User: The target is 30S ribosomal protein S30 from Portibacter, possibly just one domain of it, and the binder is an 82-residue minibinder.

Target sequence: MKIIIESPFTIDEASDQQIREKLHSLEEFKMNITQVFLYFKIDDGEANKVANCEIEIHLPGPVIFASDANKDFMKSFHSAFTKAKRQFLKRKEVLKSN

Starting design: QSEEEEDEEIARRAFEWYAREYGGDYEAAYRSAVEYVKHIEKRGFSYDFDEPEKRIELSPERVERIYRGIDEVYEERLREQQ

Folding the sequences together gives this model.
């Protein structure tokens, strides 16, 4: 599974490792994931910057995608990941029952 | 393969994938396919379903064709149910 992270800011090593560990946890489900893209963007709000995190999980069929925003970029990642994982597990359960 | 044929294929394959995932619930498949098109519209490109590193660049005209293709496949499947 190939992980590609695009970010307009520097991601510290500890955060990078935590992100990669979380994304790699999806490999246990054997869903033939080929790539995971992680996009961070800075969105200006009311004078406060907000980090948007967008996740794309590439596997056979349409990409699974989710996003969320928070001024703490790691919180935006965790929230987006939770949304993406929920969709990922739903696809697994539907394909399994069919 | 023309751009038109490619766009129709994107639409049909997206719908068919979601239709399989929802066990033939075509309304749920339609909603998911529309959300997929919104996503690739935001990106400006679609990913190949079999070769995800390939990117298909999308103009607004192509996006509109894909939306129409989704509608057409959905309507076709609804007619076949009757």
């Amino acid at each position: 599974m190939k992980i590609i992270i695009e970010s307009p800011f520097t991601i510290d090593e500890a955060s990078d490792q935590q992100i990669r560990e979380k994304l790699h946890s999806l490999e246990e489900f054997k869903m033939n994931i080929t790539q995971v893209f992680l996009y961070f963007k800075i969105d200006d709000g009311e004078a406060n910057k907000v980090a948007n995190c967008e996740i794309e999980i590439h596997l056979p069929g349409p990409v699974i995608f989710a996003s969320d925003a928070n001024k703490d970029f790691m919180k935006s990642f965790h929230s987006a990941f939770t949304k993406a994982k929920r969709q990922f597990l739903k696809r697994k359960e539907v394909l399994k029952s069919n | 393969q023309s751009e038109e044929e490619e766009d129709e294929e994107i639409a049909r394959r997206a719908f068919e994938w979601y239709a399989r995932e929802y066990g033939g619930d075509y309304e749920a498949a339609y909603r998911s396919a529309v959300e997929y098109v919104k996503h690739i519209e935001k990106r400006g490109f679609s990913y190949d379903f079999d070769e995800p590193e390939k990117r298909i660049e999308l103009s607004p005209e192509r996006v509109e064709r894909i939306y129409r293709g989704i509608d057409e496949v959905y309507e076709e499947r609804l007619r076949e149910q009757q």

How does this design sit on the target?

Model: All structures and outcomes here are computed, and none has been tested experimentally. The binder's first helix lays W17 and Y18 against the target's P60–P62 loop, while its E21 and Y22 reach R91 and K90 on a target helix. From the binder's second helix, Y36 touches the target's P62 and V63, and H39, K42 and R43 face strands carrying E54, E56 and F65. The binder loop that follows meets the target's K2, Q35, E56, H58 and G61.

User: What does K42N do in the binder's second helix?

Model: Predicted binding is about the same. The lysine forms a salt bridge with the target's E54, whereas asparagine has no lasting contact. Elsewhere, the binder's W17 gains the target's R91 and V94, and its R20 also reaches V94. The bridge seems dispensable, and the starting design remains the running best.

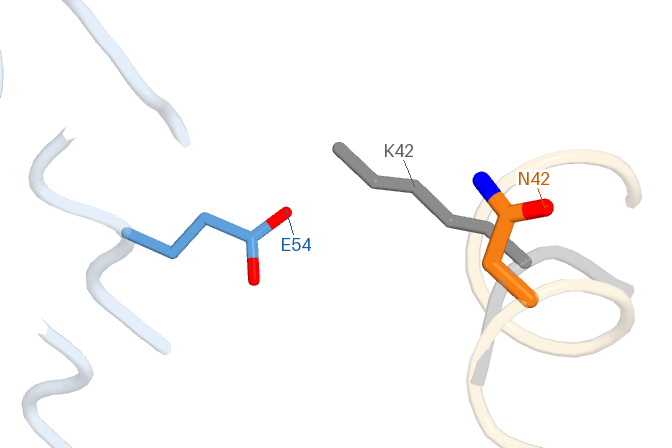
K42N beside the target's E54, with the old side chain in gray, the new one in orange and the target in blue. Here and below, any dashes link polar atoms that lie close in one sampled model; a bond that most other predictions lack is treated as absent in the text.

User: And D7A, in the first helix?

Model: The predicted effect is neutral. Neither residue holds on to the target. A few contacts appear elsewhere, including a backbone hydrogen bond from the binder's F49 to the target's G61, but they bring no overall gain, and the substitution is dropped.

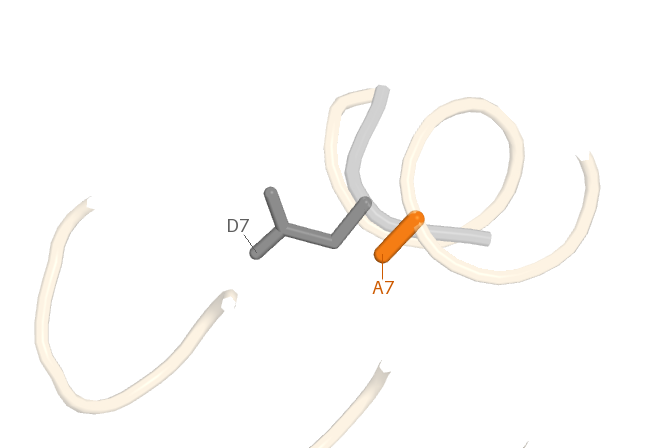
D7A, with no target residue near enough to draw.

User: What about I40L, in the second helix?

Model: This also leaves predicted binding essentially unchanged. One hydrophobic side chain replaces another of the same size, and neither engages the target. The starting design stays.

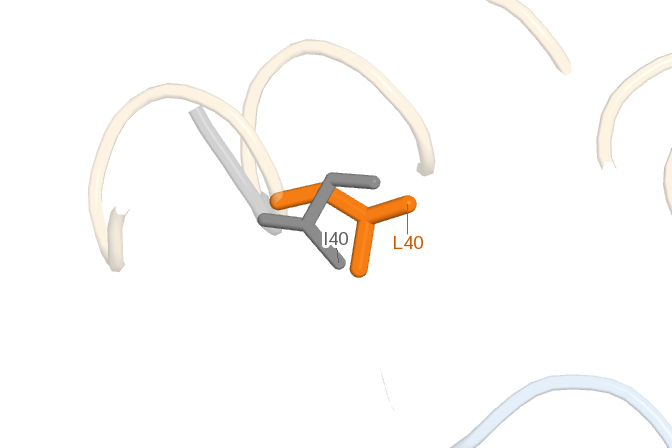
I40L, with no target residue within drawing range.

User: How does Y67R, in the third helix, fare?

Model: The design is predicted to bind much more tightly and becomes the running best. Neither side chain has a steady target contact. The binder's W17 gains the target's R91 and V94, and its R20 gains V94, while its Y47 loses a hydrogen bond to the target's E56. The same gains come with K42N to no benefit, so the contacts don't explain the result. An indirect effect through the binder's own fold is possible.

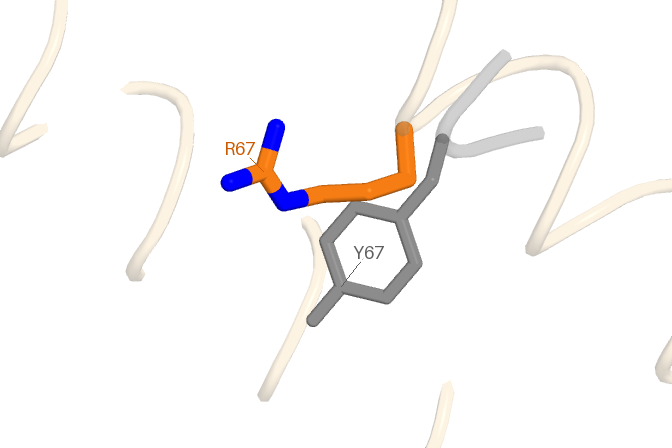
Y67R, with no target residue close enough to show.

User: With Y67R in place, what happens with R20N?

Model: The predicted effect is negative, so R20 stays. Both residues rest against the target's V94 from the binder's first helix, leaving no lost contact to blame. Arginine's longer chain may cover the valine better, and asparagine is generally less comfortable in a helix.

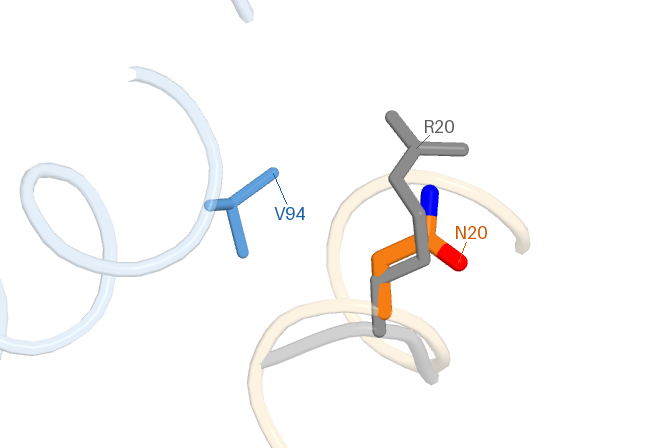
R20N next to the target's V94.

User: And E21S, next door?

Model: That design is predicted to bind much more weakly and is set aside. The glutamate lies against the target's K90, R91 and V94 and forms a salt bridge with R91. Serine only grazes these residues, and the binder's R43 also comes off the target's Y39. This basic patch seems to call for both reach and negative charge.

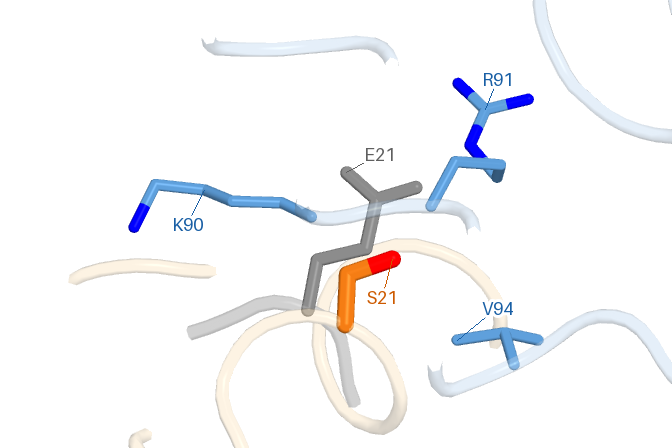
E21S with the target's K90, R91 and V94.

User: What does F49P do in the loop after the second helix?

Model: Its predicted effect is strongly negative, and F49 is kept. In the running best, the phenylalanine presses on the target's G61 and P62, and its backbone hydrogen-bonds to that of G61. With proline, the binder cannot be placed reliably. Proline removes the aromatic ring and the backbone NH and restricts the loop's shape, any of which could be responsible.

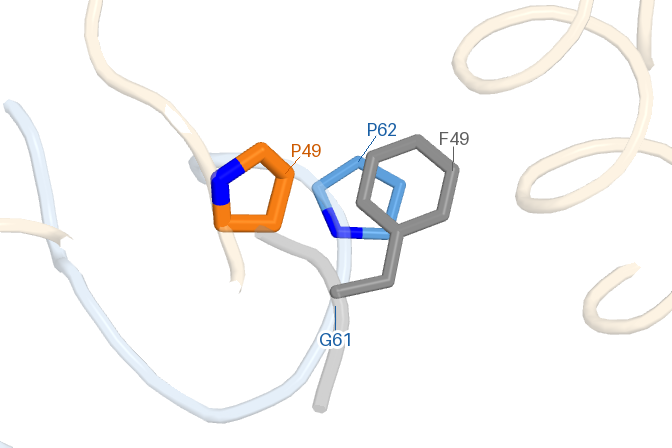
F49P beside the target's G61 and P62.

User: Back in the first helix, what about E21K?

Model: Much weaker binding is predicted, and no dependable pose emerges. Lysine has the length that serine lacks, but it would bring a positive charge to the target's K90 and R91, where glutamate pairs with R91. Together, the two substitutions suggest that length alone is not enough and the acid matters. E21 stays.

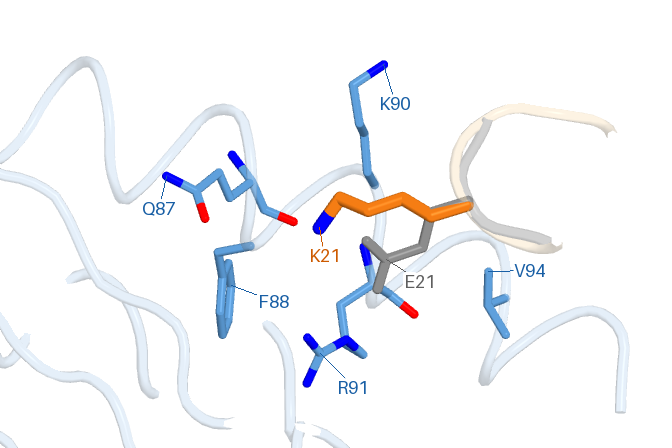
E21K laid onto the earlier design's pose, with the target's Q87, F88, K90, R91 and V94.

User: How does the charge reversal K42E turn out?

Model: It makes little predicted difference and is not carried forward. The binder's lysine bridges to the target's E54 but also sits near the target's K41, and glutamate ends up close to the like-charged E54 instead. Elsewhere, the binder's P52 gains a backbone hydrogen bond to the target's H58, while its Y36 and R43 leave the target's V63 and Y39. Since asparagine is tolerated too, charge at this position seems to count for little.

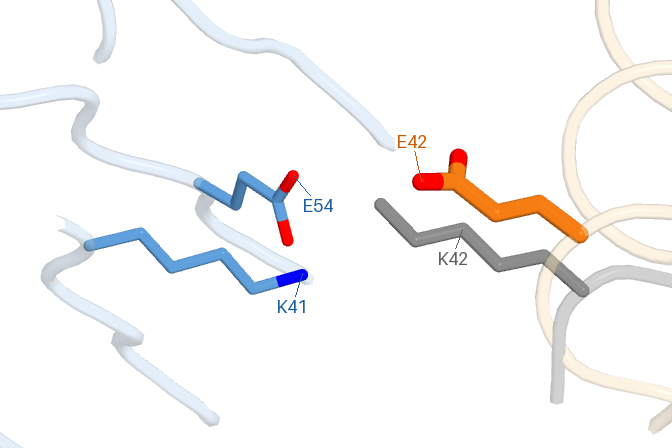
K42E with the target's K41 and E54.

User: What about S32K, earlier in the second helix?

Model: The predicted effect is positive, making this the running best. Serine has no regular partner on the target, whereas lysine reaches the target's Q87 and hydrogen-bonds to it. The binder's K42 is also no longer close to the target's K41. The long side chain plausibly helps by spanning a gap that serine cannot.

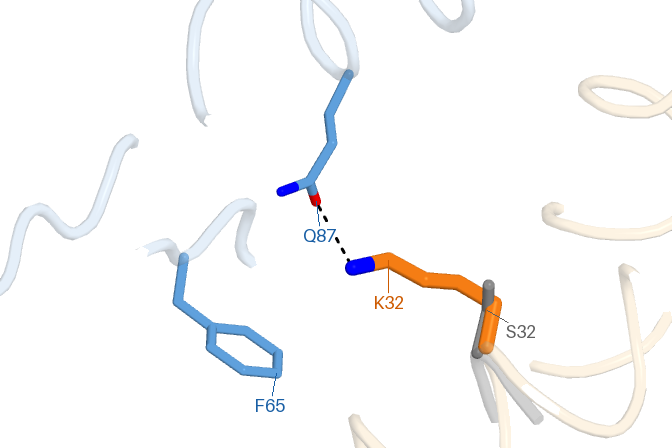
S32K near the target's F65 and Q87.

User: And if that lysine is then replaced, with K32G?

Model: The design is predicted to bind more weakly, so K32 stays. Glycine gives up the hydrogen bond to the target's Q87 and makes no contact in its place. It may loosen the helix too, but the poorer showing of both serine and glycine fits a need for reach.

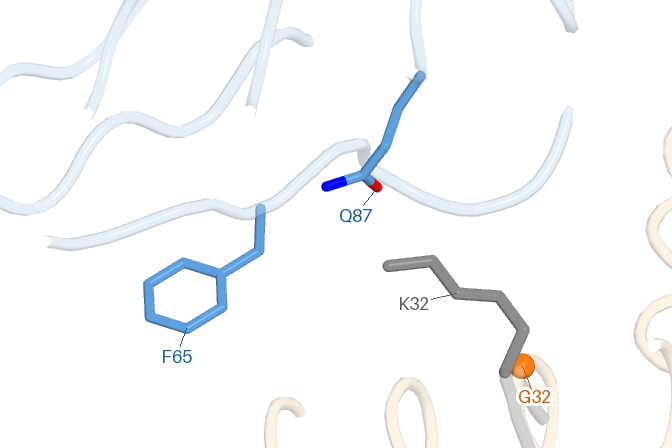
K32G near the target's F65 and Q87.

User: What does Y18K do in the first helix?

Model: It has a large negative predicted effect and is discarded. The tyrosine lies against the target's P62, and with lysine there is no trustworthy placement of the binder. Aromatic rings pack well on proline, so a flexible, charged chain is probably a poor replacement, especially with the target's R91 nearby.

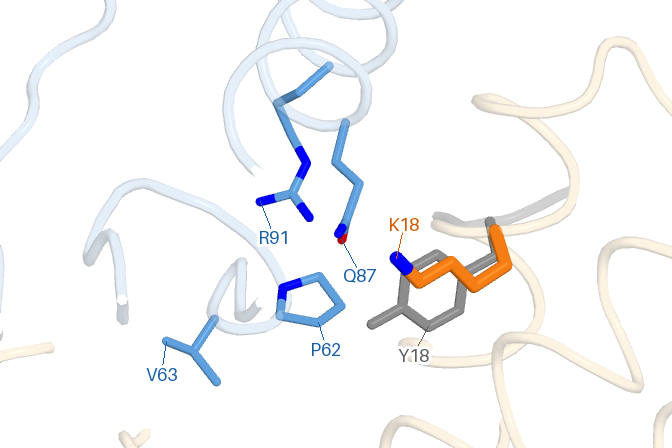
Y18K laid onto the earlier design's pose, with the target's P62, V63, Q87 and R91.

User: How about K54E, in the binder's loop?

Model: This design is predicted to bind more tightly and takes over as the running best. Neither residue keeps a contact with the target, yet the interface shifts. The binder's K32, E35 and Y36 all come to rest on the target's F65. Meanwhile, three binder contacts go: R43's salt bridge to the target's E56, Y47's packing on H58, and F49's backbone bond to G61. The benefit looks indirect, perhaps from a reseated loop that lets the second helix cover F65 better.

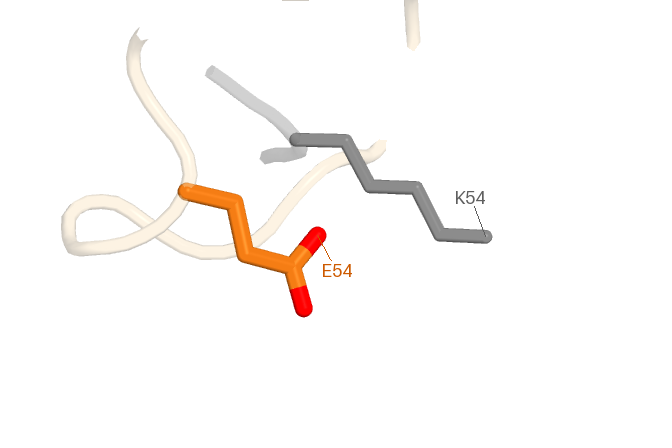
K54E, with the old binder laid onto the new pose and no target residue near enough to draw.

User: What follows from E51K in the same loop?

Model: Predicted binding is weaker, so E51 is retained. The glutamate forms a salt bridge with the target's K2, while lysine finds no partner. The three contacts lost with K54E return, but the binder's K32 and Y36 leave the target's F65, and its D48 loses a hydrogen bond to the backbone of the target's G61. The bridge to K2 may help hold the newer arrangement.

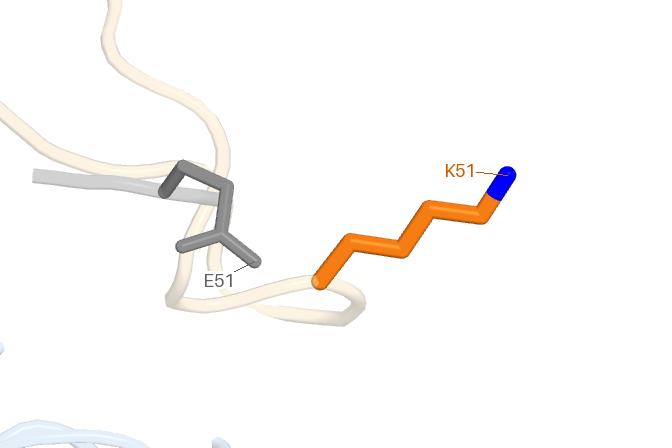
E51K, with the old binder laid onto the new pose and no target residue within drawing range.

User: And E35W, in the second helix?

Model: The predicted effect is strongly negative, and E35 stays. The glutamate rests on the target's F65. Tryptophan might seem a natural partner for that ring, but the binding pose becomes uncertain. It may be too bulky for a spot already shared with the binder's K32, Y36 and H39.

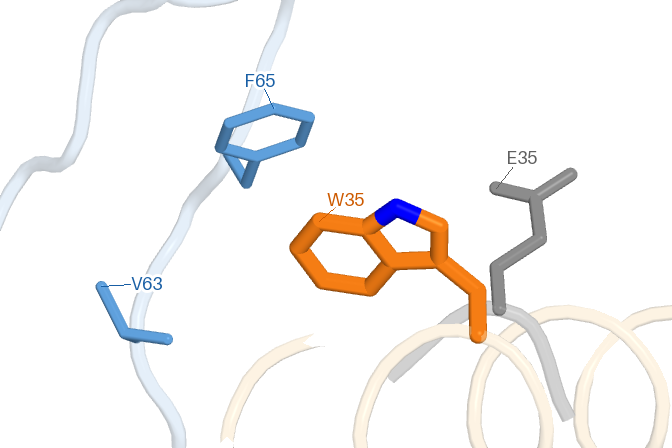
E35W beside the target's V63 and F65.

User: What does R55L do in the loop?

Model: The design is predicted to bind far more weakly and is not kept. The arginine packs on the target's F37, hydrogen-bonds to Y39 and forms a salt bridge with E56. Leucine touches only the target's H58. The binder's R43 takes up E56, but its K32 and Y36 lose the target's F65 and its D48 loses G61. Arginine probably suits this mixed aromatic and acidic surface because it offers packing, hydrogen bonding and charge at once.

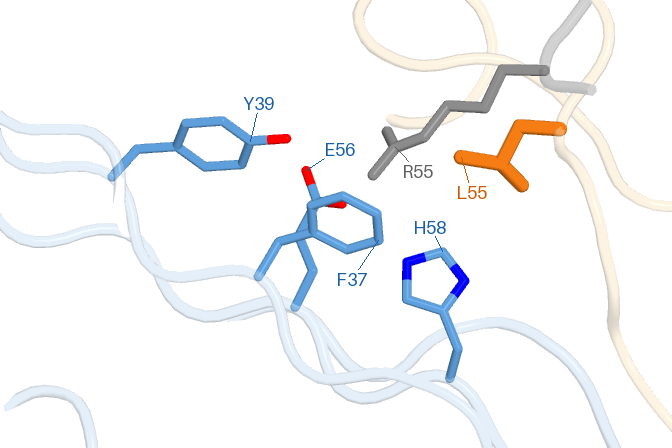
R55L with the target's F37, Y39, E56 and H58.

User: What about H39S, in the second helix?

Model: Predicted binding is much weaker, so H39 stays. The histidine hydrogen-bonds to the target's E56 and packs against both E56 and F65. With serine, the binder has no reliable position on the target. Serine can form hydrogen bonds, but it is probably too short to span these two residues.

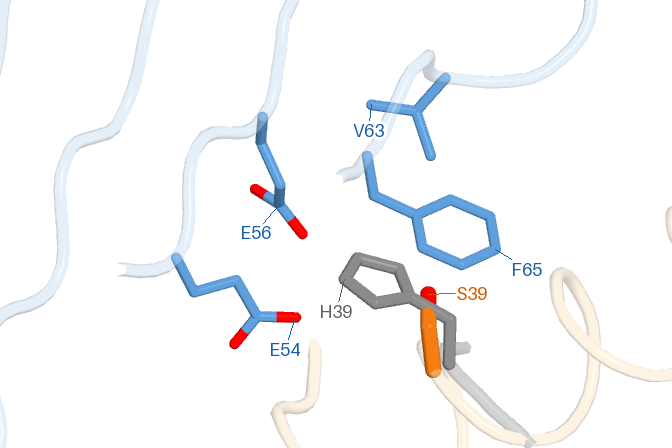
H39S laid onto the earlier design's pose, with the target's E54, E56, V63 and F65.

User: Which design is best overall?

Model: The one carrying Y67R+S32K+K54E, which has a confidently modelled interface and is predicted to bind much more tightly than the start.

Final design: QSEEEEDEEIARRAFEWYAREYGGDYEAAYRKAVEYVKHIEKRGFSYDFDEPEERIELSPERVERIRRGIDEVYEERLREQQ

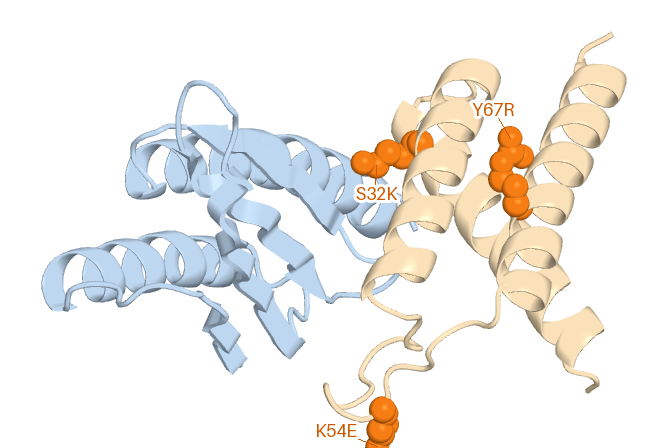
The whole final complex, with the target in pale blue, the binder in pale orange and the side chains that differ from the start as orange spheres.

User: What does this target want from a binder?

Model: The predictions favor aromatic cover for the target's P60–P62 loop, supplied by the binder's W17, Y18, Y36 and F49, though only Y18 and F49 are probed by substitution. They favor acids at binder positions 21 and 51, facing the target's R91 and K2. On the target's strands, they favor the binder's H39 spanning E56 and F65, and its R55 meeting F37, Y39 and E56. Long side chains are preferred at binder positions 20 and 32, reaching the target's V94 and Q87. The binder's R67 and E54 appear to help indirectly, while its positions 7, 40 and 42 tolerate the substitutions tried.

In the binder, the predictions argue against lysine at 18, 21 or 51, shorter side chains at 20, 21, 32 or 39, proline at 49, tryptophan at 35, and leucine in place of the arginine at 55.